The target is phosphoglycerate mutase from Desulfovibrio vulgaris.

Target sequence: MGVPTFETTDTPEKNASCAVILLRHAATTGGEGRAIGRTPLPLSPEGLRQAAALCKVMRQCRPAALYASPASRARDTLGPLLDECTVHLIDDMDEIDMGQWDGRTFDSIRQREPEQYNRRGRDMAHFRIPGGETFADVQRRVMTAVRHMAQGPRPAVCITHAGCLRVVACTLTRTPLEDLMSFRFSHLHGLAMTGPSSALHLEKADVTLEDLPSLL

Starting minibinder: MEKIKSRPGEITFSRPDGAEAVARRDEDGNLRIYRDPPNAISEEEFERQKKILEKAFEEAVEYRLRIGLAE

In silico complex, binder last:
Amino acid sequence: MGVPTFETTDTPEKNASCAVILLRHAATTGGEGRAIGRTPLPLSPEGLRQAAALCKVMRQCRPAALYASPASRARDTLGPLLDECTVHLIDDMDEIDMGQWDGRTFDSIRQREPEQYNRRGRDMAHFRIPGGETFADVQRRVMTAVRHMAQGPRPAVCITHAGCLRVVACTLTRTPLEDLMSFRFSHLHGLAMTGPSSALHLEKADVTLEDLPSLL
Amino acid sequence: MEKIKSRPGEITFSRPDGAEAVARRDEDGNLRIYRDPPNAISEEEFERQKKILEKAFEEAVEYRLRIGLAE
Repeated sequence: MGVPTFETTDTPEKNASCAVILLRHAATTGGEGRAIGRTPLPLSPEGLRQAAALCKVMRQCRPAALYASPASRARDTLGPLLDECTVHLIDDMDEIDMGQWDGRTFDSIRQREPEQYNRRGRDMAHFRIPGGETFADVQRRVMTAVRHMAQGPRPAVCITHAGCLRVVACTLTRTPLEDLMSFRFSHLHGLAMTGPSSALHLEKADVTLEDLPSLL
Repeated sequence: MEKIKSRPGEITFSRPDGAEAVARRDEDGNLRIYRDPPNAISEEEFERQKKILEKAFEEAVEYRLRIGLAE
């Protein structure tokens, strides 16, 4: 006899078809017109409302694993969930390191370093910000982290950044990395992926908080 | 700080190799931060992670008080 046991109730057979959901952090204030990588920014009043909305959804439909960028704006997006859930911070899901440009206005960068500014415009994928990263570097570390999350309990949710979402979108849609800025993600929007961790593919290209109950 | 609740309130720095820095509250409510396994992370890296974990707990408390999500 086999208990068929099965495992129907004990098994993780509620197969969320979804493996990993990436969401952009909630809205912040103080970054307009600036190169923001690692500079901390607080959540705006709208960002606080967004974080509260996320908390409501997550109390009703929990992911099997919850991750976040170590950036303060990503941690703040989880807000009280940091006290209510097990949360895993992952360095590789942090935003692009803007190096010497971090926190500066793009106008100041263009005026003081015009050659480097223009070189970035011609090669978004491989231009290295002085003291920082390239988007190719970001794509490599982010895809490593995403595969790692896909090897853990599913579905997983990770709070991350627009740059991370863009490089994943390029990978999953086979879009050249130099075209990464063609992907736009509103705060608390993101993408969902599924499949084996070695062959992840896009499940939903524009995930919102309203989609989470059906994906979790 | 509150005493350890029955619900999870654990925050980790997870790494692909499985090593973690872990923060949680003990039964007296004191924040405990440690490495798991004990020698998996250099002292310098642990101090960096510890500062972030401490800030995460401070933010969770402040956020909860501001929006009334504490039970």

All structures and binding changes here are computed predictions, not laboratory measurements.

## Mutant 1: E59D, Y63L, I67S

The starting design is our first reference, the best design so far. On its helix, E59 forms a salt bridge with target R75 close to D76, Y63 rests against target L48, G79 and P80, and I67 meets target P80.

The predicted effect of E59D, Y63L and I67S on binding is strongly negative. No reliable pose emerges. Shortening these side chains may withdraw several contacts at once, but their effects cannot be separated.

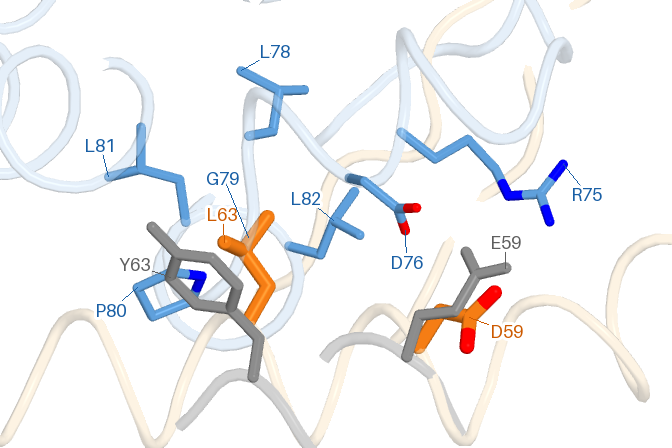
Y63L and E59D overlaid on the reference pose near target R75, D76, G79 and P80, with old side chains gray, new ones orange and target residues blue. In every panel, a dashed line is a polar contact in that particular model; some don't hold up in repeat predictions, and the text doesn't count them.

## Mutant 2: I4L

I4L changes a binder loop residue that has no lasting target contact. This mutant is predicted to bind more tightly and becomes the reference. L4 has no lasting contact either, so the contacts do not explain the gain.

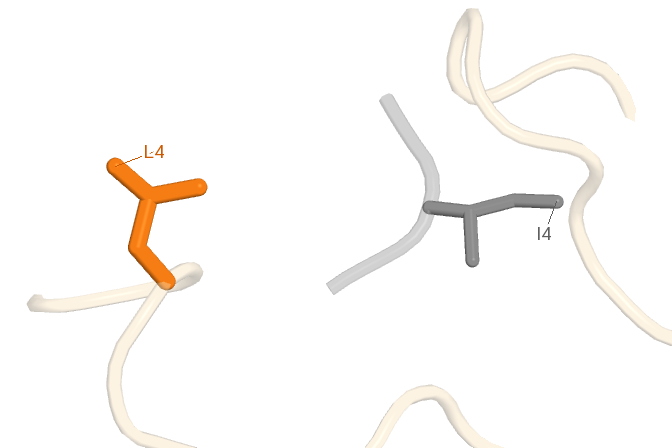
I4L, with the old binder overlaid on the new pose and no target residue near enough to draw.

## Mutant 3: E20A, A56R, R64H

E20, on the binder's second strand, grazes target H88. On the helix, A56 brushes target R75 and L82, while R64 lies against target P80 and forms a salt bridge with D83.

Against the reference, this mutant ranks far lower for predicted binding. Its placement is uncertain. Histidine may lose the salt bridge, and arginine may crowd the space around position 56.

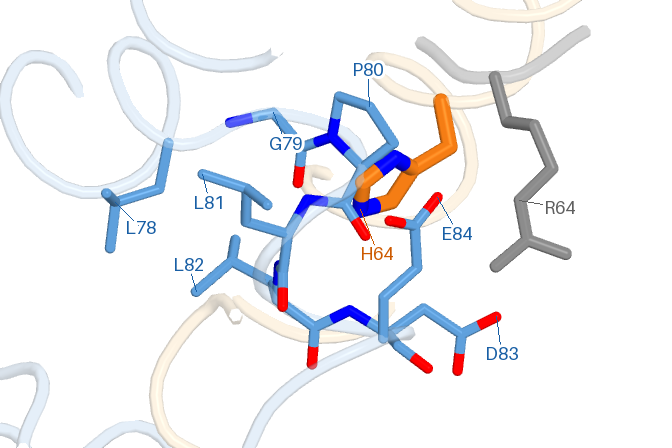
R64H overlaid on the reference pose near target P80, D83 and E84.

## Mutant 4: F57N, E59P, R64H

All three mutations sit on the binder helix, where F57 lightly touches target D83, E59 pairs with target R75, and R64 contacts target P80 and D83.

The computed effect on binding is strongly negative, with no dependable pose. Proline probably distorts the helix, and both salt bridges are at risk.

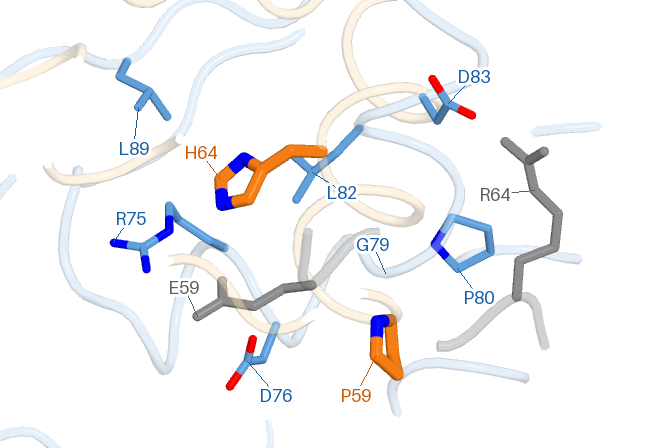
R64H and E59P overlaid on the reference pose near target R75, D76, P80 and D83.

## Mutant 5: E45P

E45P removes a negative charge on the binder helix that sits near the similarly charged target D91. The mutant is expected to bind much less tightly than the reference and cannot be placed with confidence. Proline lacks a backbone amide hydrogen, so disturbance of the helix may outweigh any relief from repulsion.

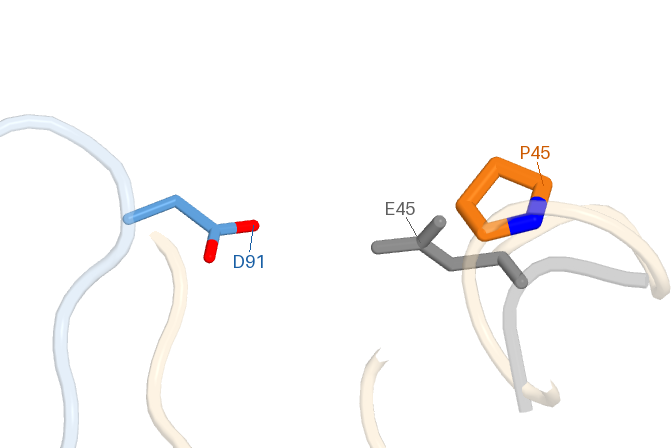
E45P beside target D91.

## Mutant 6: E10S

E10, on the binder's first strand, shares a backbone hydrogen bond with target V87. Compared with the reference, E10S ranks lower for modelled binding.

S10 keeps that bond and adds hydrogen bonds to target T86 and the C85 backbone, but binder R25 loses its salt bridge to target D83. The loss elsewhere may cost more than the local bonds return.

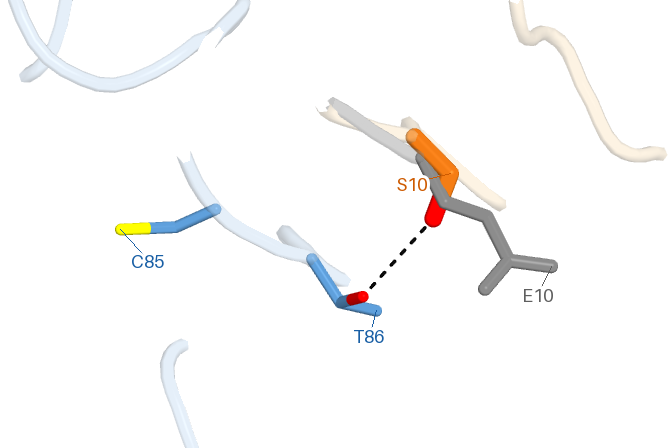
E10S beside target C85 and T86.

## Mutant 7: R7V, F13P, E20R

Binder loop residue R7 skims target D83, and binder E20 skims target H88. F13, on the first strand, nestles against target P70, L89 and D91.

The predicted effect of these mutations is strongly negative, leaving no trustworthy pose. F13P is a plausible cause, since it removes an aromatic ring and suits a strand poorly, but it is not tested alone.

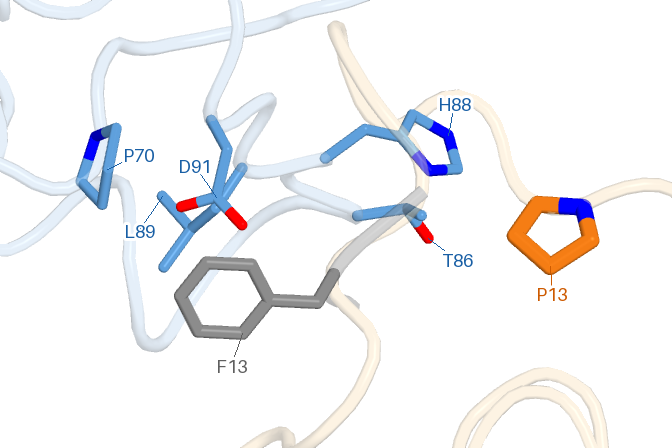
F13P overlaid on the reference pose near target P70, L89 and D91.

## Mutant 8: E59L

E59L puts a hydrophobic side chain in place of the binder glutamate that pairs with target R75 near D76. Predicted binding is far weaker than for the reference, and no clear pose forms. The salt bridge apparently matters more than any repulsion from target D76, which also fits the mutants containing E59D and E59P.

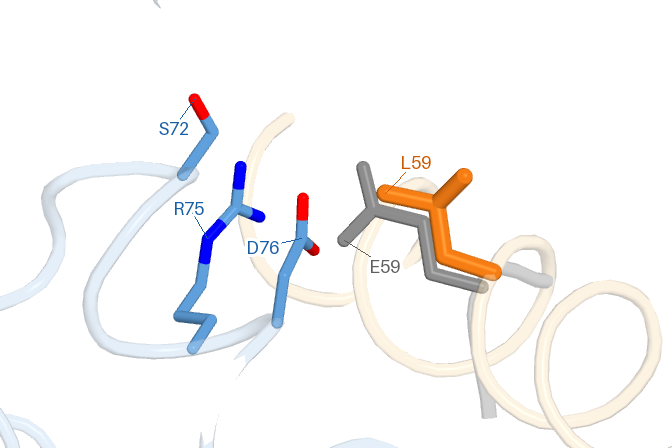
E59L near target S72, R75 and D76.

## Mutant 9: F13N, R15L, A56T

On the binder's first strand, F13 covers target P70, L89 and D91, and R15 just reaches target H148. Helix residue A56 has only glancing contact with target R75 and L82.

Set against the reference, this mutant ranks far lower for computed binding. Its pose is unresolved. Losing the F13 ring is again a possible reason, although the other mutations may contribute.

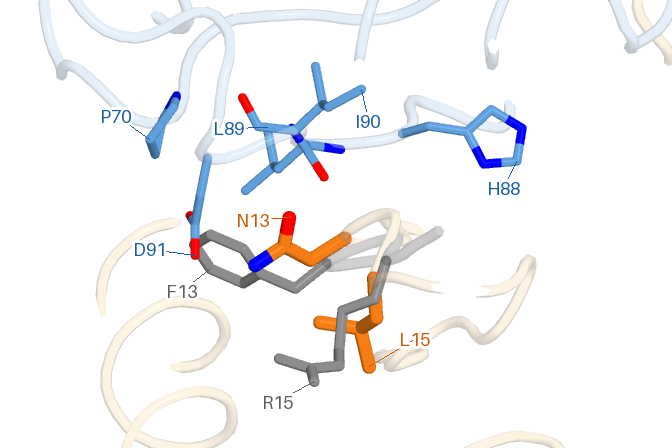
F13N and R15L near target P70, H88, L89 and D91.

## Mutant 10: I11L

I11L moves a side-chain branch on the binder's first strand, where I11 presses against target L82 and L89. The modelled effect on binding is strongly negative.

L11 touches target V87 and L89, giving up L82. Binder A56 gains contact with target R75, but target D83 loses its backbone hydrogen bond to binder G9 and its salt bridge to binder R25. Isoleucine's strand-favoring, beta-branched shape may seat this region in a way that hydrophobicity alone cannot.

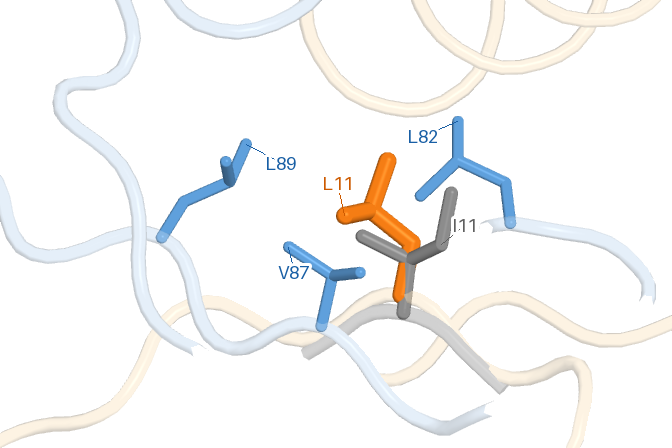
I11L among target L82, V87 and L89.

## Mutant 11: K3R, I67F, A70L

Binder residues K3, in a loop, and A70, on the helix, have no persistent target contact. In the current reference, I67 only grazes target A52. The mutant is predicted to bind more tightly, and all three mutations carry forward.

F67 lies across target A51, A52, C55, G79 and P80, L70 meets target L48 and R49, and R3 hydrogen-bonds to the backbone of target R62. Binder L4, R7 and F57 also gain contacts with target R62, T86 and D83, respectively. The larger hydrophobic side chains plausibly cover the target's helices better, though no single mutation can take the credit.

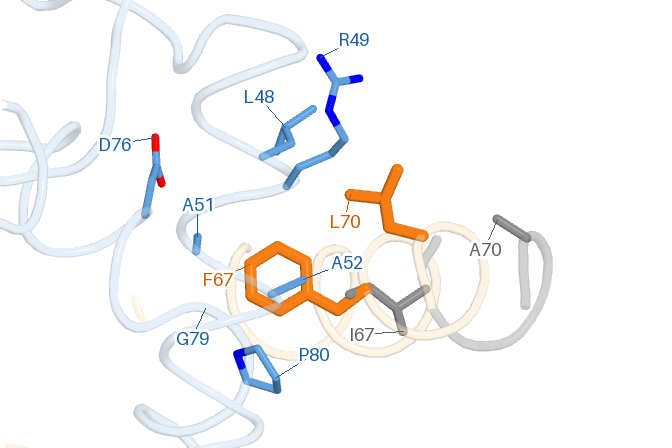
I67F and A70L near target L48, R49, A51, A52, G79 and P80.

## Mutant 12: S14L

S14, on the binder's first strand, hydrogen-bonds to target H88 and pairs with the L89 backbone. Benchmarked against the reference, S14L ranks higher for predicted binding and is kept.

L14 preserves the backbone pairing and rests on target H88 and I90, suggesting that nonpolar packing serves better here than the hydroxyl's bond. Binder E10 also gains a hydrogen bond to target T86, and binder E71 a salt bridge to target R59.

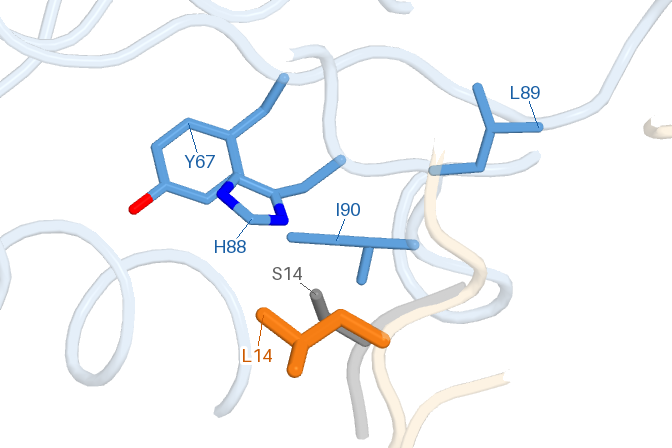
S14L near target Y67, H88, L89 and I90.

## Mutant 13: P8N, R64Q

Binder loop residue P8 brushes target D83, and helix residue R64 now forms its salt bridge with target E84. The computed effect of P8N with R64Q is strongly negative. No reliable pose remains, perhaps because glutamine lacks the positive charge, the loop loosens without proline, or both.

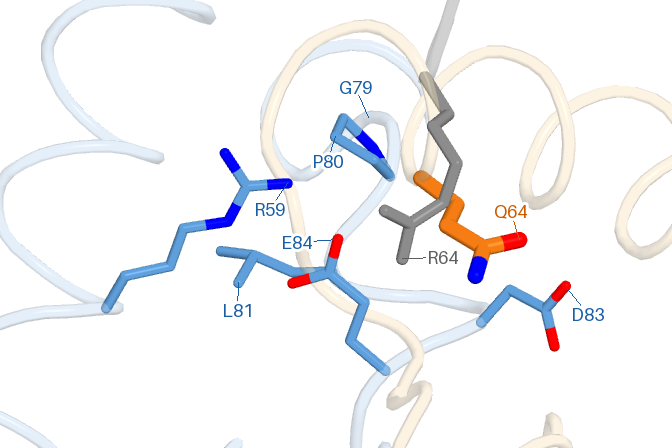
R64Q overlaid on the reference pose near target R59, P80, D83 and E84.

## Mutant 14: E20R, Y63L

Binder E20 makes marginal contact with target H88. On the helix, Y63 touches target L48, D76 and G79 and hydrogen-bonds to D76. This mutant is expected to bind more tightly and becomes the reference.

R20 has no stable target contact, while L63 keeps only the packing against target D76 and G79. Binder R7 and E10 lose their bonds to target T86, and binder E71 its bridge to target R59. These contacts do not explain the gain. Both mutations appeared earlier in poorly ranked mutants, so a group's result need not apply to each member.

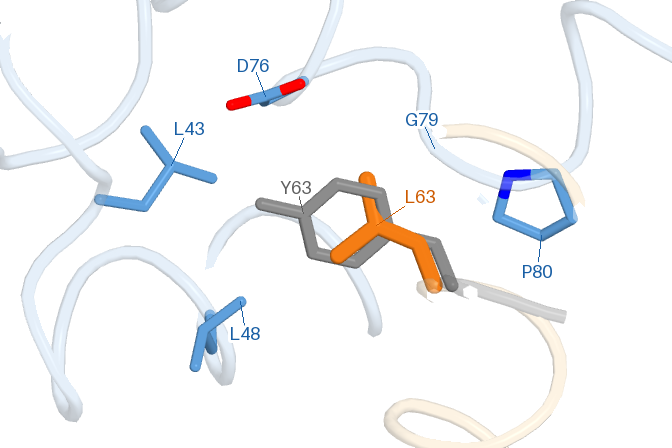
Y63L near target L48, D76, G79 and P80.

## Mutant 15: S42P

S42P alters a binder loop residue with no sustained target contact. It ranks about equally with the reference for predicted binding and is not kept. P42 also stays off the target, which may explain the tolerance, although binder R7 regains its hydrogen bond to target T86.

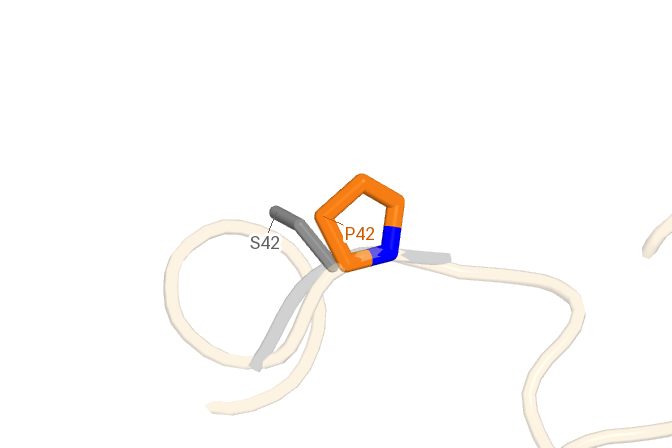
S42P, with no target residue near enough to draw.

## What the predictions favor

The best design is mutant 14, which carries K3R, I4L, S14L, E20R, Y63L, I67F and A70L. It has a confidently modelled interface and ranks far above the start for predicted binding.

Final sequence: MERLKSRPGEITFLRPDGARAVARRDEDGNLRIYRDPPNAISEEEFERQKKILEKAFEEAVELRLRFGLLE

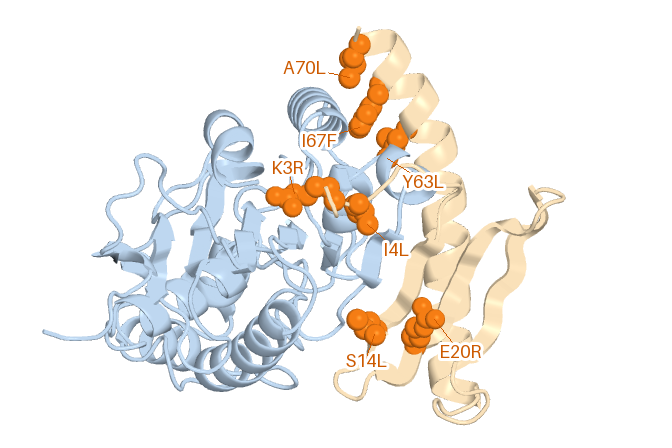
The final complex, with the target pale blue, the binder pale orange and side chains that differ from the start as orange spheres.

The predictions favor a binder strand, positions 10 to 14, whose backbone pairs with target V87 and L89. Its preferred side chains are glutamate over serine at 10, isoleucine at 11 against target L82 and L89, probably phenylalanine at 13, and leucine at 14 against target H88 and I90.

On the binder helix, they favor glutamate at 59 facing target R75. Evidence from combined mutations also supports arginine at 64 near target D83 and E84, and large hydrophobic residues at 67 and 70 against the target helix spanning L48 to C55. Leucine is sufficient at binder position 63.

The changes to avoid, on these predictions, are proline in the contacting strand or helix, loss of the charges at binder positions 59 and 64, and even the conservative swap of isoleucine for leucine at 11.